The starting design is a nanobody modelled against a largely helical face of an anti-sigma factor antagonist from Victivallis.

Target sequence: MELDFKSENGVTVLTMSGRLDSATSGPAEQKISEELSRGGSWIVLMRDLEYVSSAGLRVFLLMAKRLRAAGGKLALAEPAPGVREVLDISGFSTIFTICGDLNDARTALQ

Starting nanobody: EVQLVESGGGLVQAGGSLRLSCVASGITDSFHFAAWYRQPPGNERDWVATILEEFTFYADSVKGRFTVSRDNAKNTLYLQMNSLEPEDTATYYCWDLDAPIWGQGTLVTVSS

A model of the two together, with the target as the first chain:
Amino acid sequence: MELDFKSENGVTVLTMSGRLDSATSGPAEQKISEELSRGGSWIVLMRDLEYVSSAGLRVFLLMAKRLRAAGGKLALAEPAPGVREVLDISGFSTIFTICGDLNDARTALQ
Amino acid sequence: EVQLVESGGGLVQAGGSLRLSCVASGITDSFHFAAWYRQPPGNERDWVATILEEFTFYADSVKGRFTVSRDNAKNTLYLQMNSLEPEDTATYYCWDLDAPIWGQGTLVTVSS
């Protein structure tokens, strides 16, 4: 599981690569929590995210909760078809901004 | 075989309460990522509430009135429905990530 953080103009793009599962979610959450001090709004770029478990989806909820408490927003961008299906049927799309590409996610956060 | 079975529906007066249950069989340690849906008569199935690990979230129409929870020992998902309104009349369904099937649902009828 690899995490890449790039910040510009008050927006952080987190690129997640590999699998976000019960084994990788704890370390990922810890690293993300350290970086949340950047503030602002965040986009999770899911282009290279191959798999997400329930433990992994919990990480996105924690991010959203903490960002909202600090006045920021969270968008999810470019989920793989299988991941997107789970997000849609689970009701996540009513809670998160989910976009088909990164540019749409940037626009939605404005 | 994995199955989800909803129960606890019935006829109740507006302002009343009901507790729905959803039991998973054929699988253990269920409902880490689970949801309740409802289908009003003649309408589409609508999202009601989701539980993801220790987090819960709700549709605006039920927020403050409904509570989703689970009992891991019984492999059961619950929906506590308080302050029921006639608009809550629907067949209620549960959903679980690890058992991606629909059951028959349980009918809730709220009379005015």

Residues are numbered sequentially along each chain, not by an antibody scheme. The nanobody's CDR2 lays L52, F55 and F57 over a hydrophobic patch formed by target L57, L61, L62, F92 and I95, while its E53 and E54 meet target R58. Framework residues Y37, W47 and W102, together with W95 and L97 of CDR3, cover the target from V86 to T94. All structures here are predictions, and every effect on binding is computed from them, not measured.

The first design combines F33V in CDR1 with E53N in CDR2, and it comes out behind the start in the prediction. Binder F33 rests on target L57, S90 and F92, and E53 lies against target R58. Valine offers less surface and asparagine gives up a charge that complements the arginine. The variant cannot be placed reliably, and either replacement could be responsible.

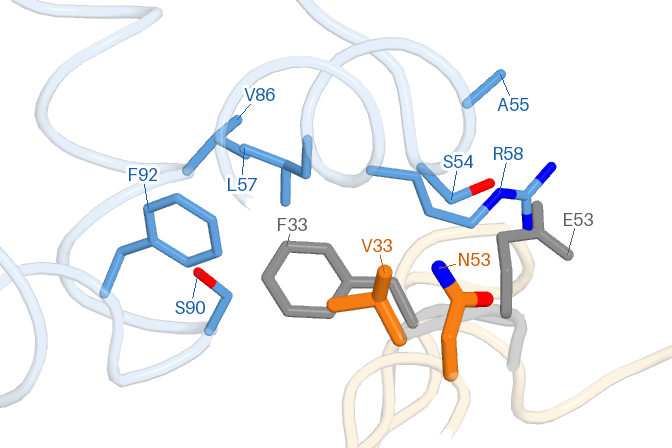
F33V and E53N near target L57, R58, S90 and F92, with old side chains in gray, new ones in orange and target residues in blue. Dashes in these pictures mark polar contacts in a single prediction; the description keeps to bonds found in a majority of the models.

With F55G in CDR2, predicted binding is weaker. The phenylalanine covers target R58, L61 and L62, and with glycine the model finds no dependable arrangement. Removing the side chain presumably uncovers the leucines and loosens the loop.

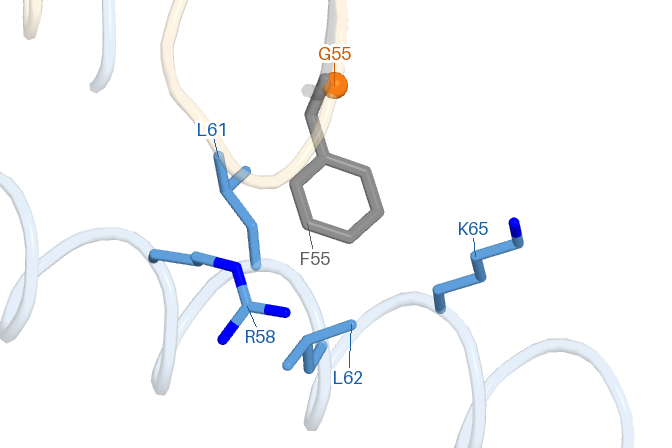
F55G laid onto the earlier design's pose, beside target R58, L61, L62 and K65.

F55R, at the same position, gives a poorer predicted binder. Again the placement is uncertain. Arginine is long, but it would bring a positive charge to a leucine patch bordered by target R58 and K65. Together, these replacements suggest that the site needs nonpolar bulk.

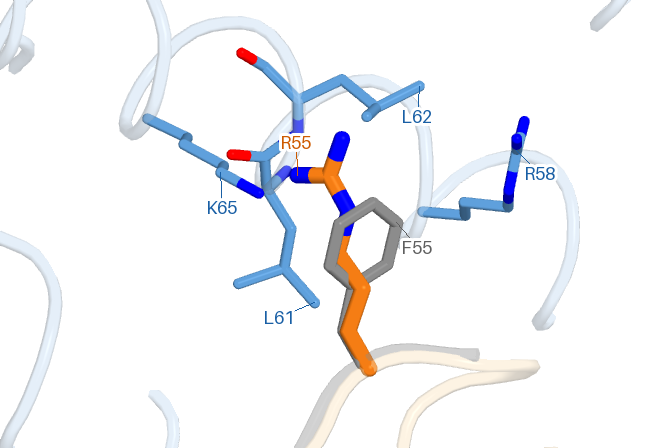
F55R laid onto the earlier design's pose, beside target R58, L61, L62 and K65.

T50D, also in CDR2, is expected to reduce affinity. Binder T50 hydrogen-bonds to the backbone of target S90, and the aspartate variant has no reliable pose. A carboxylate cannot donate a hydrogen bond as a hydroxyl does, and it is costly to bury.

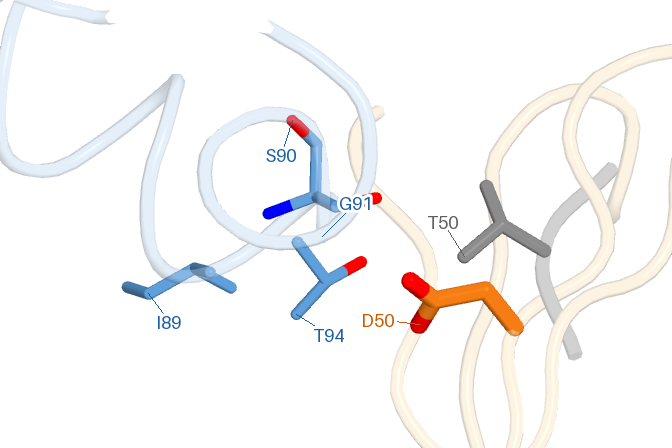
T50D with target I89, S90, G91 and T94.

A design with T28I in CDR1 and E53D and F57L in CDR2 comes out about level with the start in the prediction. Position 28 stays clear of the target. D53 keeps touching target R58 and adds a salt bridge to it, while L57 meets target L61, F92 and I95 as the phenylalanine does. Elsewhere, binder F33 loses its packing with F92, E54 with R58 and L97 with V86, so gains and losses may cancel.

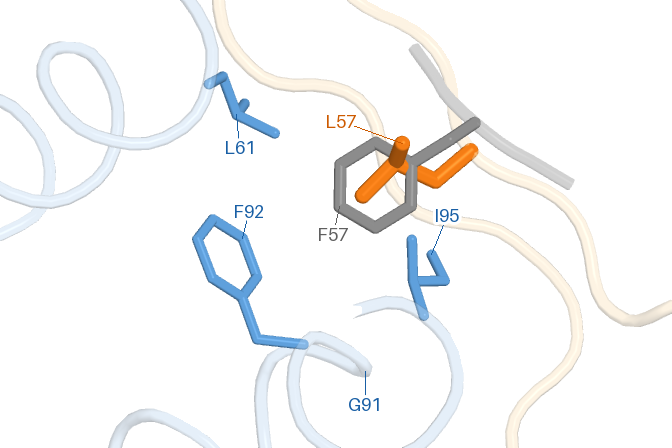
F57L with target L61, G91, F92 and I95.

P100K in CDR3 is expected to make a much stronger binder, and this becomes the best design so far. Neither proline nor lysine holds a steady contact with the target. However, binder L97 now reaches target I89 and S90, and F57 reaches G91, while F33 loses its packing with F92, L52 with S54 and E54 with R58. Releasing the proline's constraint on the backbone may let CDR3 settle differently, though the contacts do not account for so large a gain.

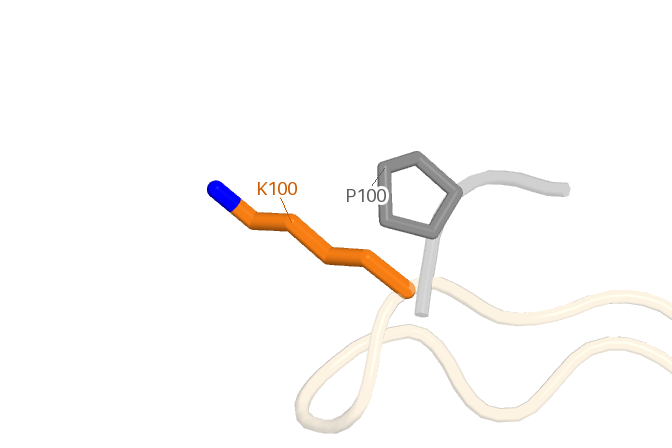
P100K, with no target residue close enough to be drawn.

On this K100 background, T50N makes predicted binding much weaker. The threonine's bond to the target S90 backbone gives way to a complex that cannot be modelled with confidence. Asparagine is neutral and can donate hydrogen bonds, so polarity alone seems insufficient here, and size and geometry probably matter too.

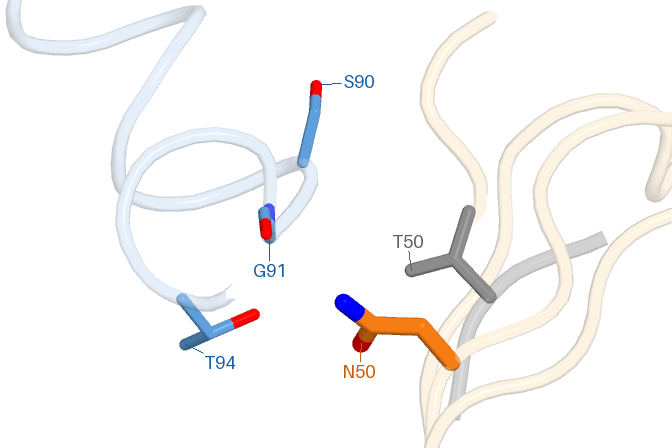
T50N with target S90, G91 and T94.

Pairing T50I with Y58S in CDR2 puts the design far behind in the prediction. Isoleucine keeps threonine's branched shape but lacks the hydroxyl for target S90, and serine removes a ring that only grazes target I95. No trustworthy pose emerges. The result fits a need for threonine at 50, although the two effects cannot be separated.

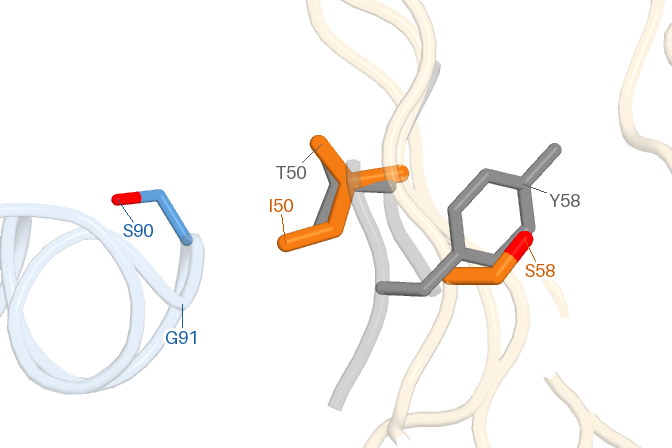
T50I and Y58S with target S90 and G91.

F33I in CDR1 yields a much poorer predicted binder. In the best design so far, F33 lies against target S54, L57 and S90, whereas the isoleucine variant has no well-defined placement. Hydrophobicity alone appears not to be enough, and a nonpolar side chain that branches near the backbone may fit badly here.

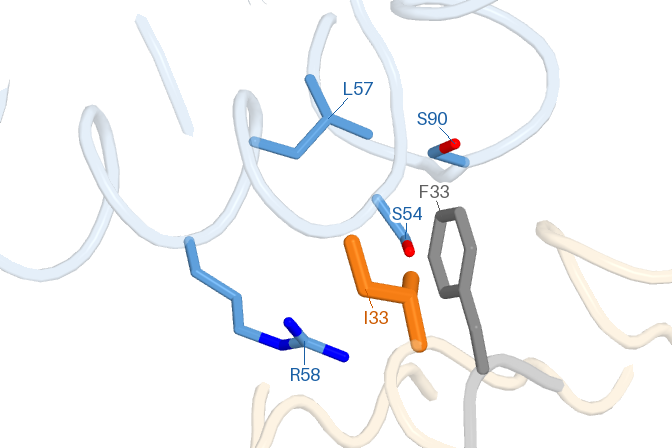
F33I with target S54, L57, R58 and S90.

The CDR2 replacements L52Y, F55Y and F57M together are expected to reduce affinity sharply. Binder L52 sits on target L57, R58 and L61, F55 on L61, L62 and K65, and F57 on L61, G91, F92 and I95. The model cannot settle on a pose for the variant. A large ring at 52 may crowd the patch and the new hydroxyls may lack partners, but no single replacement can be blamed.

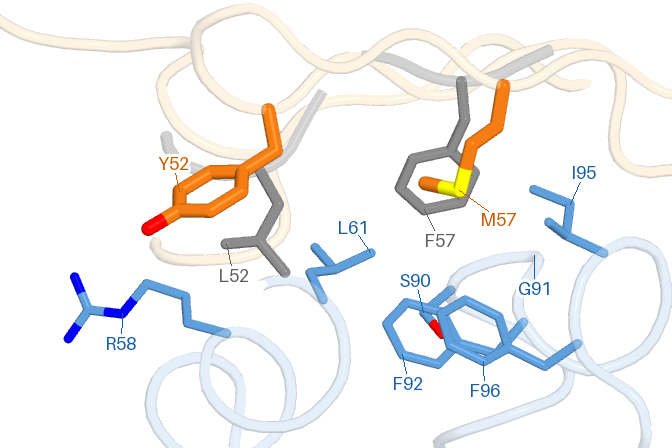
F57M and L52Y with target R58, L61, G91, F92 and I95.

With F33V in CDR1 and F57R and Y58N in CDR2, predicted binding is far weaker. The nanobody shifts on the target. V33 keeps target S54 and L57 but loses S90, R57 retains only I95, and N58 makes no lasting contact. Binder E53 takes over the salt bridge to target R58 from E54, F55 leaves L62, and L97 moves from I89 toward S54 and L57. A charge on the hydrophobic patch is a plausible cause, though it is not tested alone.

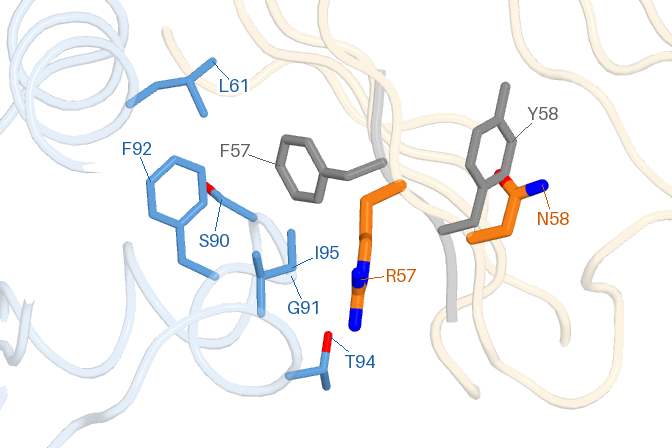
F57R and Y58N with target L61, G91, F92, T94 and I95.

F33H in CDR1 with Y58F in CDR2 comes out ahead in the prediction, and both are carried forward. H33 gives up the phenylalanine's contacts with target L57 and S90, but it hydrogen-bonds to S54 and lies against S54 and A55. F58 has no steady contact, where tyrosine just brushes I95. Nearby, binder L52 trades target R58 for S54 and F55 picks up R58, while L97 lets go of I89. A polar ring plausibly suits the exposed target serine, but this pair alone cannot assign the credit.

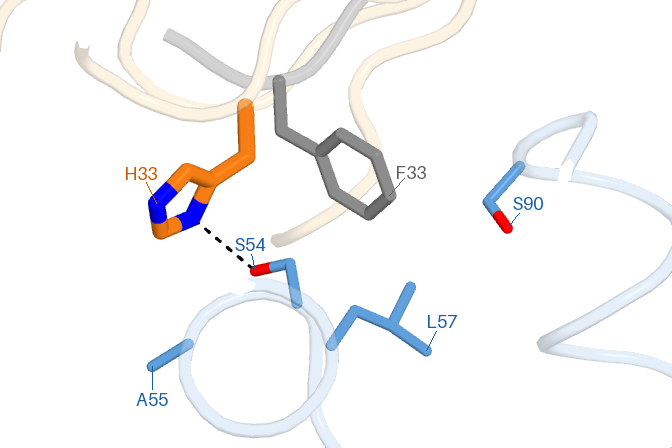
F33H with target S54, A55, L57 and S90.

Adding H32D in CDR1 is expected to enhance affinity, and it joins the best design so far. Neither residue at 32 touches the target consistently, and the only difference at the interface is that binder H33 loses target A55. The contacts leave the gain unexplained, though loop shape or overall charge could contribute.

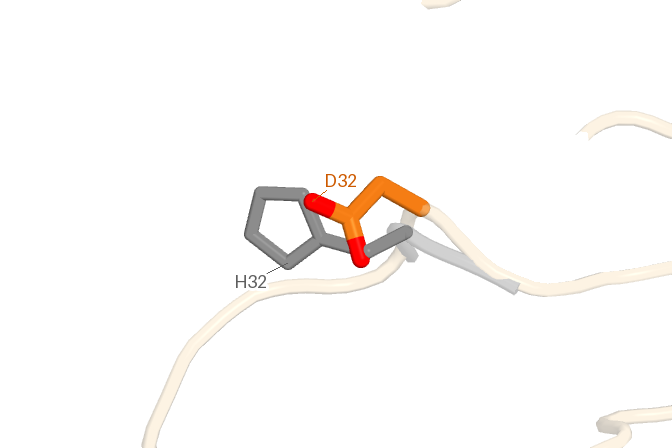
H32D, with no target residue close enough to be drawn.

E54Y in CDR2 is expected to be a much weaker binder. The glutamate forms a salt bridge with target R58, whereas tyrosine finds no stable partner. Binder H33 regains target A55, which evidently does not compensate. Because this replacement is made alone, it is good evidence that the charge pair matters.

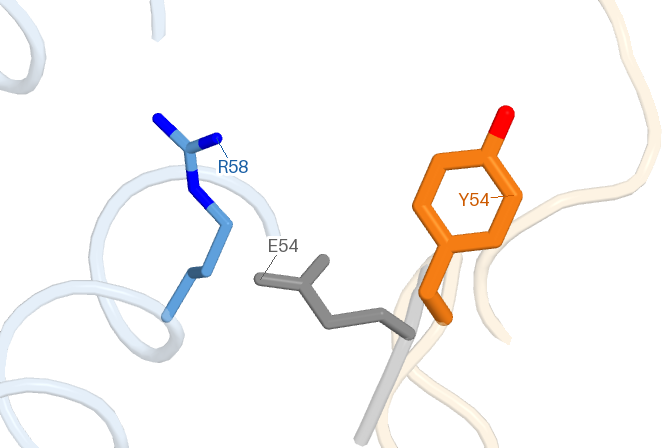
E54Y with target R58.

Combining A34N in CDR1 with E54D and F57L in CDR2 leaves the design far behind in the prediction. Position 34 has no steady target contact either way, and D54 preserves the salt bridge to R58. Binder L57 keeps target L61 and F92 but loses G91 and I95. W47 moves from target T94 to I95, L52 moves from S54 to R58, and H33 touches A55. The thinner packing may contribute, as may strain from asparagine at a position that usually faces the nanobody's core. Keeping the salt bridge does not by itself protect the design.

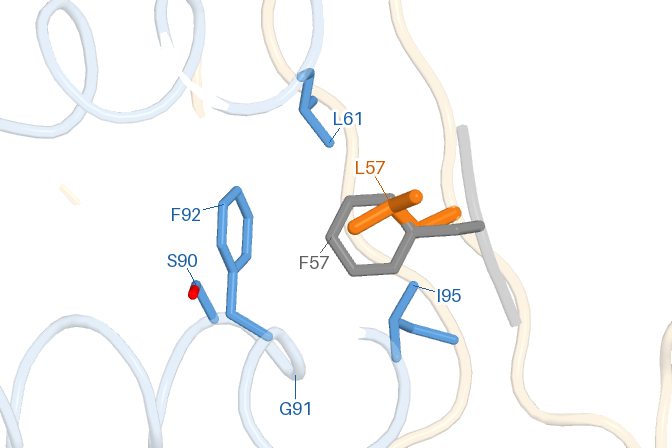
F57L with target L61, S90, G91, F92 and I95.

Restoring the CDR2 tyrosine with F58Y leaves predicted binding about the same, and F58 is kept. Neither ring engages the target steadily. This suggests that the earlier gain from F33H and Y58F comes mainly from the histidine.

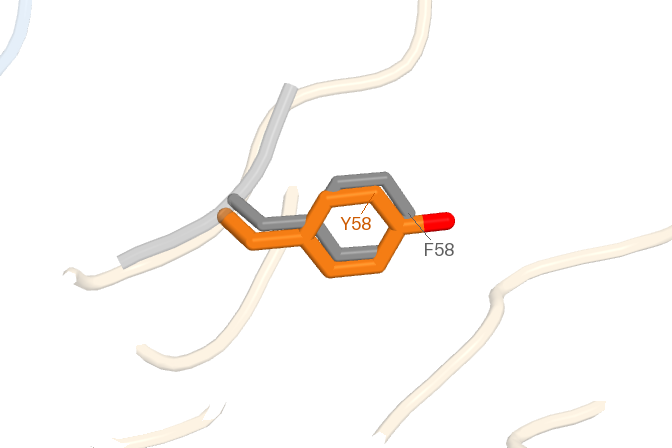
F58Y, with no target residue close enough to be drawn.

F57L in CDR2 with D98N in CDR3 gives a poorer predicted binder. The leucine holds target L61, F92 and I95 but misses G91, and binder W47 gains I95. N98 hydrogen-bonds to target S54 just as the aspartate does. A neutral amide may make that bond less effectively, or leucine may fit less well, but such small contact changes do not settle which.

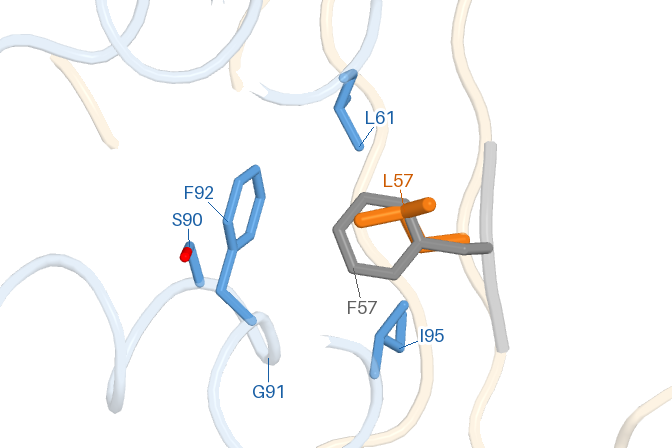
F57L with target L61, S90, G91, F92 and I95.

With H33S in CDR1 and L52I and F57I in CDR2, predicted binding is stronger, and all three enter the best design so far. S33 keeps the hydrogen bond to target S54 without the ring's packing. I52 exchanges S54 for R58 while holding target L57, L61 and F92, and I57 narrows its reach to F92 and I95. Binder W47 gains target I95, E54 packs against R58, and L97 reaches S54. The more compact side chains may let their neighbours draw closer, although the gain belongs to the set as a whole.

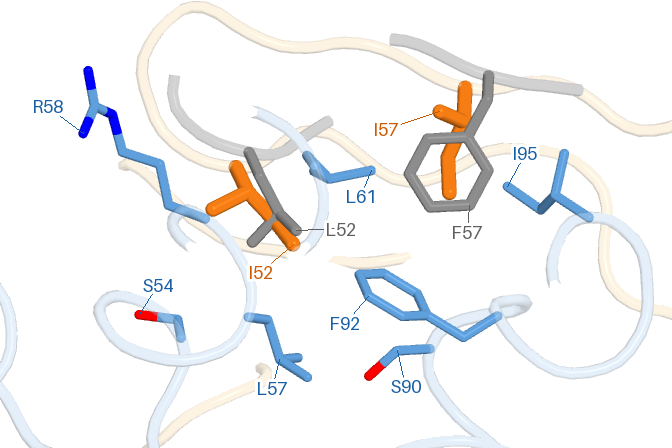
L52I and F57I with target L57, R58, L61, F92 and I95.

S33F returns the starting residue to this CDR1 position and comes out behind in the prediction, so serine stays. The ring touches target S54 and A55 but forfeits the hydrogen bond to S54. Binder D98 also loses its bond to the S54 backbone, and L97 loses target S90. This supports a polar residue at 33 that leaves room for CDR3.

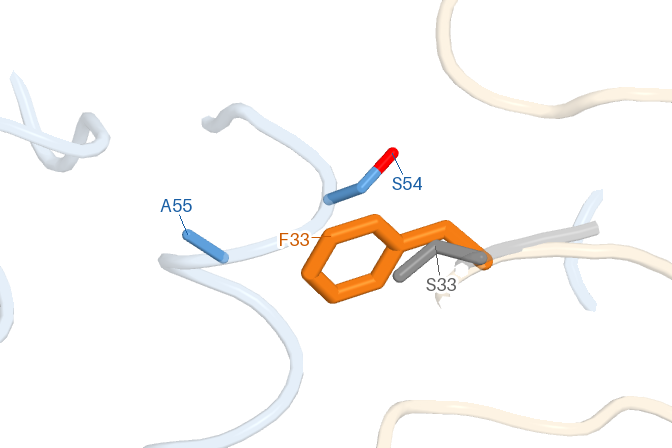
S33F with target S54 and A55.

The best design overall carries H32D, F33S, L52I, F57I, Y58F and P100K. It is expected to be a much stronger binder than the start, and its interface is modelled with confidence.

Final nanobody: EVQLVESGGGLVQAGGSLRLSCVASGITDSFDSAAWYRQPPGNERDWVATIIEEFTIFADSVKGRFTVSRDNAKNTLYLQMNSLEPEDTATYYCWDLDAKIWGQGTLVTVSS

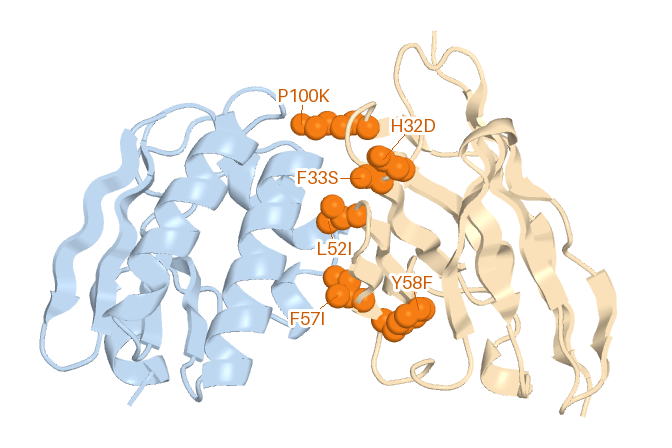
The whole final complex, with the target in pale blue, the binder in pale orange and the side chains that differ from the start as orange spheres.

Against this target, the predictions favor a hydrophobic centre with well-placed polar partners around it. Target L57, L61, L62, F92 and I95 call for nonpolar side chains, here phenylalanine at binder 55 and isoleucines at 52 and 57. Target R58 is best met by acids, with glutamate at binder 54 the best supported and another at 53 also forming a salt bridge. Target S54 suits hydrogen-bonding partners, supplied by binder S33 and D98, and the backbone of target S90 pairs with T50, where every design with a substitute falls behind. Binder Y37, W47, W95 and W102 cover target I89 and its neighbours, though they are never varied. Away from direct contact, the predictions favor lysine over proline at binder 100 and aspartate over histidine at 32, for reasons that remain unclear. They disfavor losing the ring at 55 or the acid at 54, placing arginine on the hydrophobic patch, and putting a purely nonpolar side chain at 33.